# A minibinder along a strand of bacterial single-stranded DNA-binding protein

Target, bacterial single-stranded DNA-binding protein: MLNKVIIMGRITADPELKKTASDKELTSFSVAVDQPPRNGEKKADFFRCTAWGNTAGFISKYFKKGAMILLEGSMHNDDYTDDKGVKHDGMTMTVTSASFTGERKEDASSEV

Starting minibinder, 63 residues: GYYPVRVYLILYGRDPYLRVEGPRVSEREAEEIARELDEIVRTSRGDPDEIERRVRELLRRYQ

Predicted complex (target, then binder):
Amino acid sequence: MLNKVIIMGRITADPELKKTASDKELTSFSVAVDQPPRNGEKKADFFRCTAWGNTAGFISKYFKKGAMILLEGSMHNDDYTDDKGVKHDGMTMTVTSASFTGERKEDASSEV
Amino acid sequence: GYYPVRVYLILYGRDPYLRVEGPRVSEREAEEIARELDEIVRTSRGDPDEIERRVRELLRRYQ
């Protein structure tokens, strides 16, 4: 079974690098994906993402709020039932690779 | 056996999200598709049009 997710969108807040009790590194962040306007209405979808290890370090070091990011990974249910017995549906992308996007060129680096 | 291939492309500025579902493929073919998807992402320089084009072309080869 092959279930591949490829997301390109903007990070909504600075990713923070964290460690677990066993010193494993992770970062969790959200990515906003704008859709083209429809009937004059703008819409964005938001995707929760988690990365581990070297990938987490890379993301937290090089990507900040508002940065465009290209992600590969898989999408997982992380549903839970709260203390009141109410079920909550959740989906989280586990990131296996993160990349810069290629739309910024050197000729765009001038402040003029 | 055989099992489905599902690729979800969720790319900035595109509507709708592209869900590409290939035919059922062997485990060996699924592994090959996964490797080629990684190559497409690595070599497309973050160009969403190129990624979509190459992913569609890849999965057509298995239909």

The site centred on the target's first strand, L2 to G9, flanked by V33, D34 and F47 on one side and L70 and E72 on the other. The binder paired its own first strand with it and laid its helices alongside. All structures were computed, and every verdict on binding came from a prediction rather than a measurement.

Each candidate carried a few swaps in the binder and was compared with the template, the best design up to that point.

## The helices and the paired strand

The first candidate combined L37->Q and I51->V. These helical residues had rested against the target's K4 and L70, respectively. Predicted binding was much weaker, and the binder could not be placed reliably. Glutamine brought a polar amide beside the lysine's hydrocarbon stem and valine shortened the reach toward L70, so either may have loosened the packing.

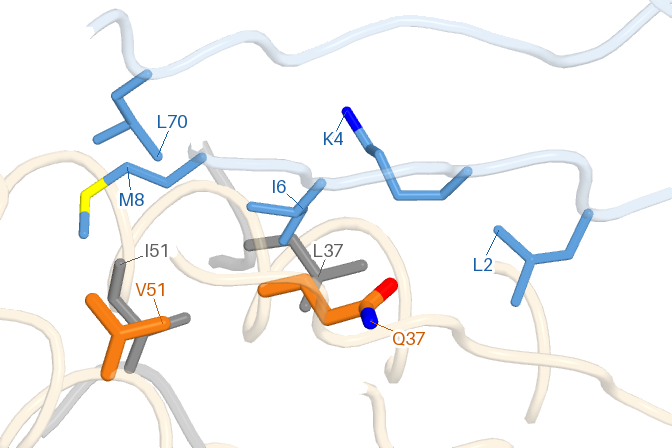
L37->Q and I51->V near target K4 and L70, with old side chains in gray, new ones in orange and target residues in blue. Here and below, any dashes link polar atoms that lie close in one sampled model; the description keeps to bonds found in a majority of the models.

Next came Y3->W, Y12->F and R45->S. Y3 had touched target M1, and R45 had made a backbone hydrogen bond to target G102. Y12 had paired with the backbone of target M8, covered M8, G9, R10 and M68, and hydrogen-bonded to D34. The predicted effect was negative. The candidate enlarged one ring, removed another's hydroxyl and dropped a charge, but without a dependable complex these could not be told apart.

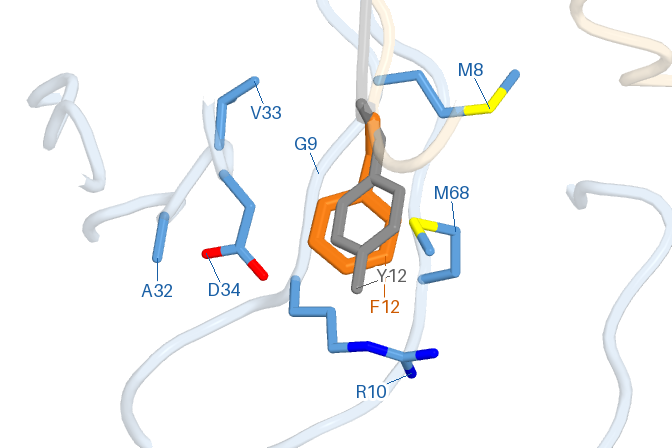
Y12->F beside target M8, R10, D34 and M68.

R6->F, L11->F and L37->P were tried together. R6 had joined the backbones of target L2 and K4, L11 had grazed target I6, M8 and V33, and L37 had leaned on K4. Predicted binding was far weaker, with no clear docking. Proline lacks the amide hydrogen a helix needs, making it a likely cause, although the added rings may also have contributed.

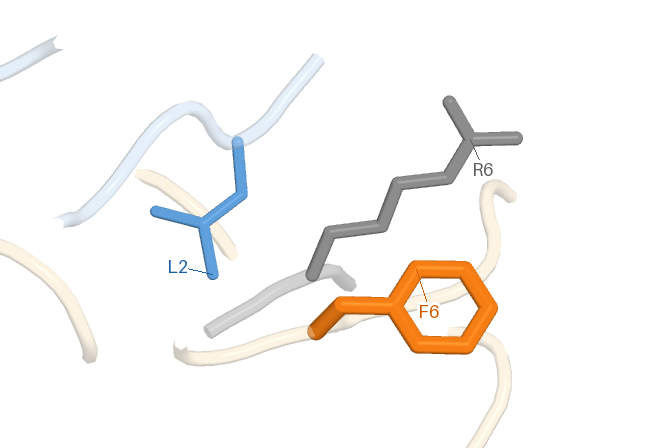
R6->F next to target L2.

L9->V and I10->V trimmed the middle of the binder's strand. L9 had packed against target I6, while I10 had bonded to the backbones of I6 and M8 and reached I7, V33 and F47. The predicted effect was strongly negative, and the placement uncertain. Valine suits strands well, so the trouble more likely lay in lost nonpolar surface.

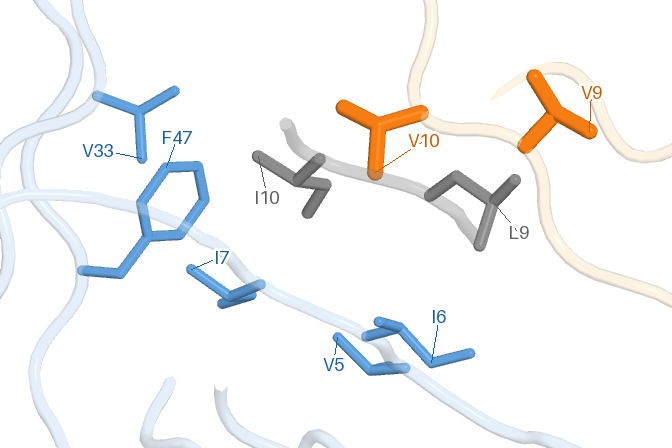
L9->V and I10->V, overlaid on the template's pose, among target I6, I7, V33 and F47.

Another candidate paired L11->A with P48->F. L11 had only brushed the target, whereas P48, in the second helix, had sat against target M8. Predicted binding was weaker, and no firm arrangement emerged. Alanine may have left a gap near M8, or the phenyl ring may have crowded the same area.

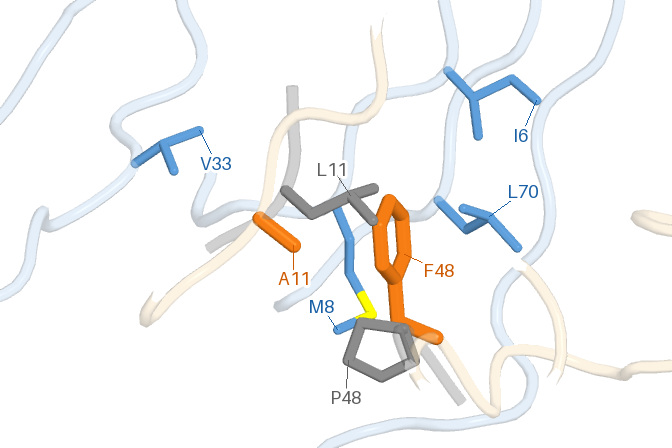
L11->A and P48->F near target I6, M8, V33 and L70.

## The loops and the strand's side chains

D15->L and R45->Y each replaced a charged loop residue. D15 had formed a salt bridge with target R38, and R45 had met target G102 through its backbone. The predicted effect was negative, with the binding geometry unresolved. Leucine cannot pair with arginine's charge, which offered the simplest explanation, though the tyrosine was not tested separately.

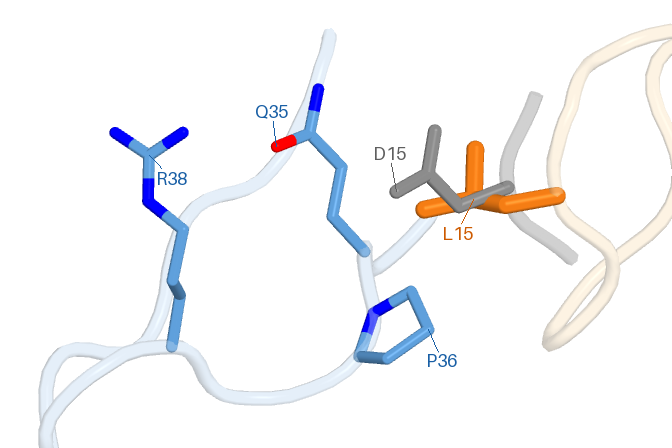
D15->L beside target Q35, P36 and R38.

In I10->A with I33->F, the outgoing isoleucines had covered the target's I7, V33 and F47 patch and its L2, respectively. Predicted binding was much weaker, and the model found no convincing fit. A methyl group probably left the patch largely bare, while the ring at 33 may have been too bulky.

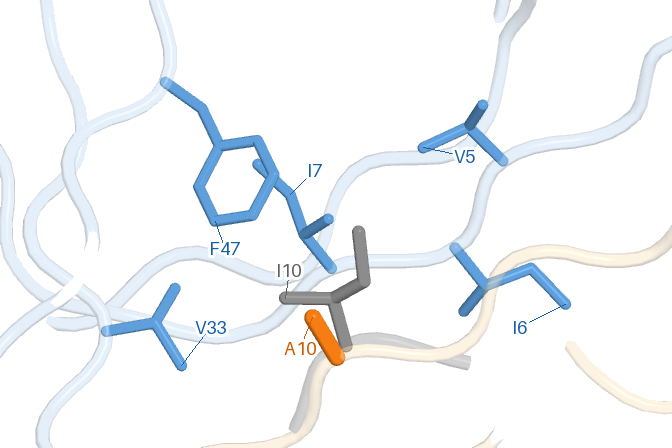
I10->A facing target I7, V33 and F47.

L9->Q was accompanied by D47->E. L9 had lain against target I6, and the loop residue D47 had no lasting contact. The predicted effect was large and negative, leaving the binder's position in doubt. Because the loop swap kept its charge, a polar amide against isoleucine seemed the likelier cause.

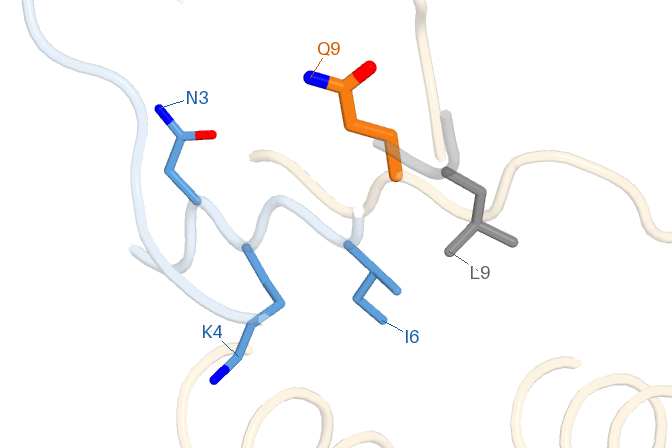
L9->Q, overlaid on the template's pose, near target K4 and I6.

Y17->F and L37->F introduced phenylalanines where the binder had touched target D45 and F47, and target K4, respectively. Predicted binding came out weaker, without a trustworthy structure. Position 17 lost a hydroxyl near an aspartate, and position 37 gained a rigid ring where leucine may have fitted more easily.

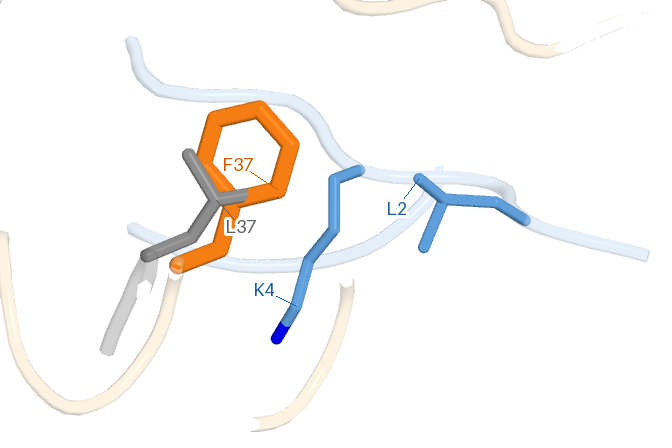
L37->F beside target L2 and K4.

The next candidate carried Y8->N and R14->L. Y8 had paired with the backbones of target K4 and I6 and packed on target V5, while R14 had skimmed target D34, Q35 and P36. Predicted binding was stronger, and this candidate became the template. N8 kept the pairing and the V5 contact and added a hydrogen bond to target N3, while L14 remained peripheral. Binder L11 now packed on I6, but Y12 lost its contacts with G9 and R10 and its hydrogen bond to D34. The small amide may have let the strands settle better, although neither swap was isolated.

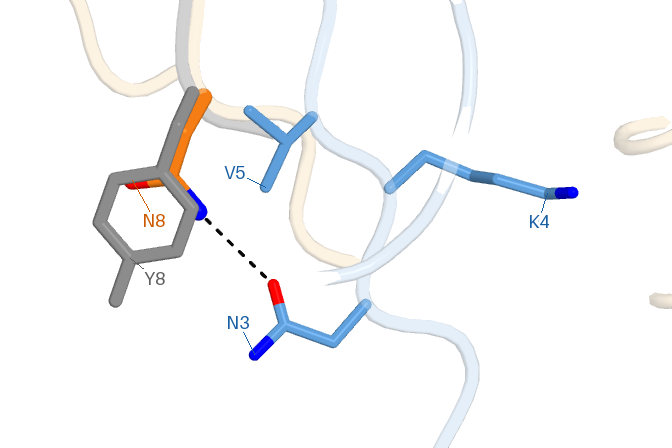
Y8->N alongside target N3, K4 and V5.

## The end of the strand and the patch around F47

Y12->S was combined with V20->S and E21->Y. In the new template, Y12 had paired with target M8 and packed on M8, D34 and M68, whereas V20 and E21 had made no regular contact. Predicted binding was far weaker, and no pose was credible. The contacts alone did not explain this, but serine at 20 may have undermined the binder's own sheet.

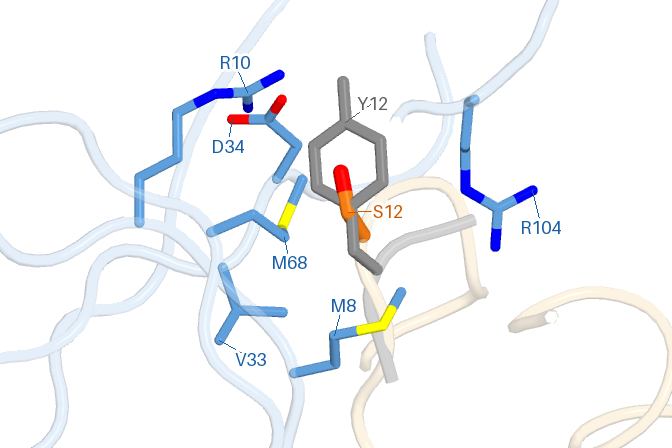
Y12->S near target M8, D34 and M68.

Y12->S appeared again, now with I10->F and P23->L. I10 had covered target I7, V33 and F47, Y12 had lain over M8, D34 and M68, and P23 had no stable target contact. The predicted effect was strongly positive, and all three swaps passed into the template.

F10 kept the backbone pairing and packed on target V5, I7 and F47. S12 held on to M8 and hydrogen-bonded to the backbone of D34, while L23 stayed out of contact. Binder L11 gained target I7 and M8, and R6 gained N3, although N8 lost its bond to N3. The ring plausibly filled the nonpolar patch better, with serine allowing a closer approach, but the credit belonged to the group. Serine's presence here also suggested that it had not caused the previous loss by itself.

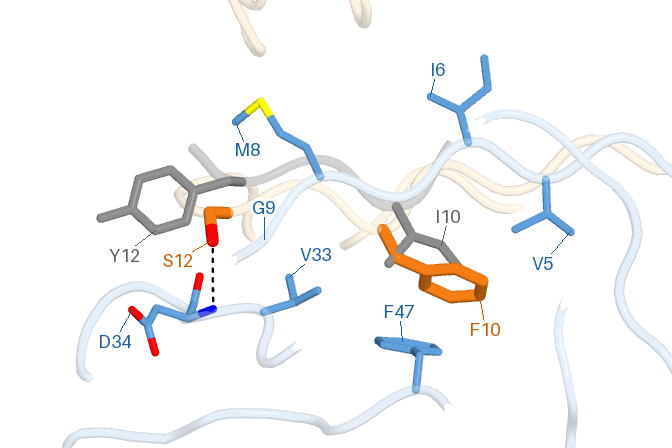
I10->F and Y12->S among target V5, M8, D34 and F47.

L11->T and A34->M followed. By now L11 had packed on target I6, I7 and M8, and A34 on target L2. Predicted binding was much weaker, with no assured placement. Threonine, shorter and partly polar, probably covered that stretch poorly, and methionine may have overfilled the space by L2.

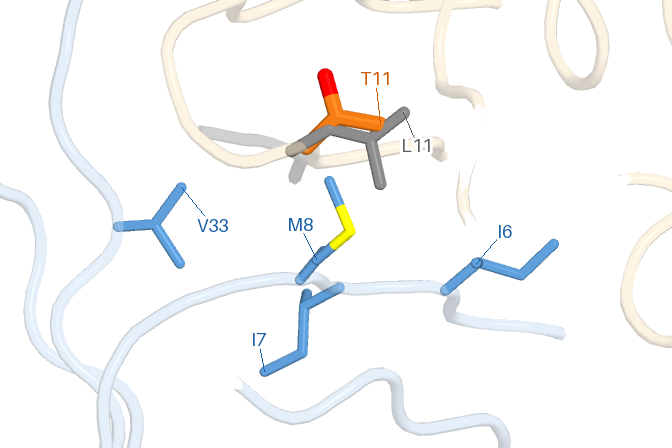
L11->T against target I6, I7 and M8.

P4->Q, F10->N and R24->E made up the next candidate. P4 had touched target M1 and paired with L2, F10 had covered target V5, I7 and F47, and R24 had no persistent contact. The predicted effect was heavily negative, and the complex poorly defined. A small polar group on the nonpolar patch was a likely cause, consistent with the losses accompanying valine and alanine there.

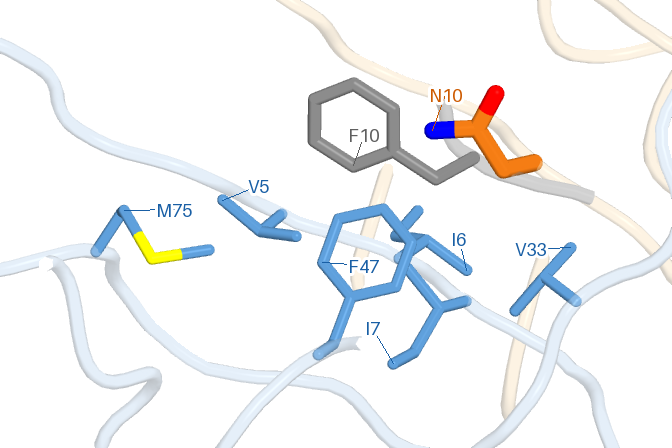
F10->N facing target V5, I7 and F47.

## The margins of the interface

V5->W, G13->R and R42->Q came together. Binder V5 had packed on target L2, G13 had bonded to the backbone of target D34, and R42 had no steady partner. Predicted binding proved far weaker, and docking was inconclusive. Tryptophan may have been too large, or the loop may have needed glycine's flexibility to meet D34.

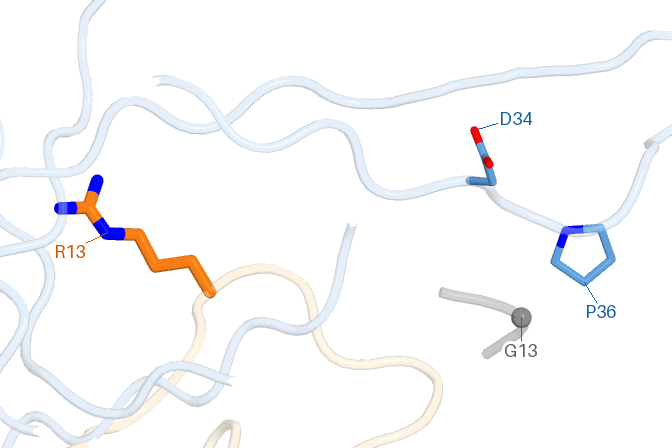
G13->R, overlaid on the template's pose, beside target D34 and P36.

F10->N returned alongside D15->P and V41->L. F10 had occupied the patch around target F47, D15 had touched target P36 and paired with R38, and V41 had nestled among target I6, L70 and E72. The predicted effect was sharply negative, with no reliable pose. Losing both the ring and the salt bridge could account for this, leaving leucine's role unclear.

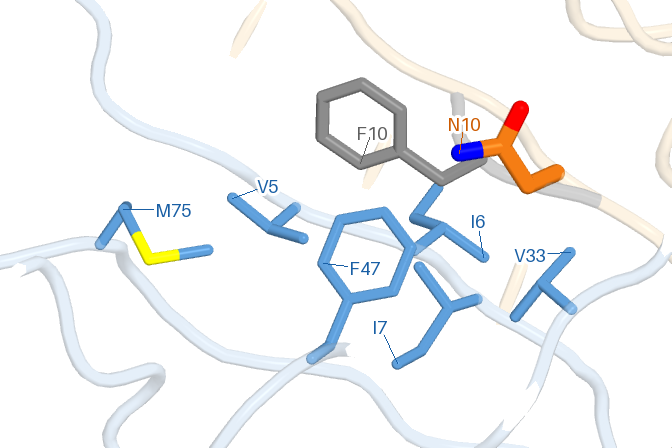
F10->N among target V5, I7, V33 and F47.

Y3->W was paired with I51->P. Y3 had packed on target M1 and L2 and hydrogen-bonded to the M1 backbone, while I51 had rested on target L70. Predicted binding was much weaker, and the binder's orientation uncertain. Proline may have distorted the second helix, and tryptophan may not have reproduced tyrosine's hydrogen bond.

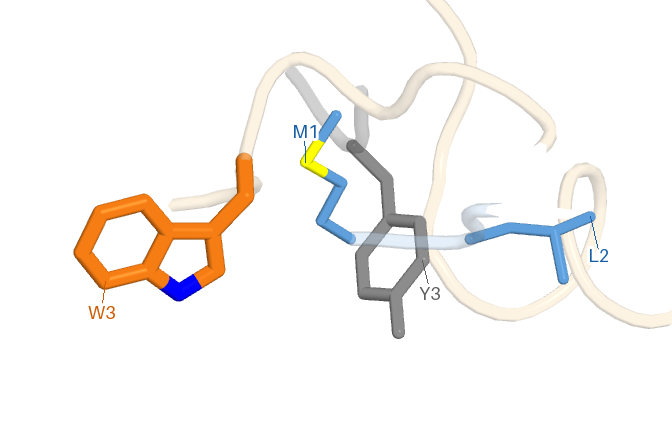
Y3->W, overlaid on the template's pose, next to target M1 and L2.

## What the target wants from a binder

The best design carried Y8->N, I10->F, Y12->S, R14->L and P23->L. Its modelled interface was confident, and its predicted binding far stronger than at the start.

Final sequence: GYYPVRVNLFLSGLDPYLRVEGLRVSEREAEEIARELDEIVRTSRGDPDEIERRVRELLRRYQ

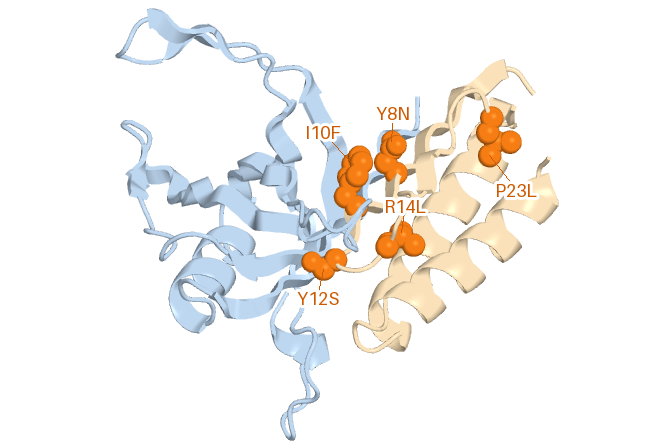
The final complex, with the target in pale blue, the binder in pale orange and side chains that differ from the start as orange spheres.

The predictions favored a binder strand paired with the backbone of target L2, K4, I6 and M8, with G13 continuing the hydrogen bonding to D34. Along it, they favored a large nonpolar side chain at 10, best phenylalanine, over target V5, I7 and F47, and leucines at 9 and 11 against I6. Small polar residues suited 8 and 12 in the winning combinations.

Around this core, the favored design kept binder Y3 on target M1, V5, I33 and A34 on L2, L37 on K4, V41 and I51 on L70, and P48 on M8. Its aspartates at 15 and 38 paired with target R38 and K4.

Because swaps always came in groups, the warnings were inferences. The predictions disfavored shrinking or adding polarity to positions 9 to 11, enlarging the snug nonpolar residues around the core, removing the charge at 15, and placing proline within the helices.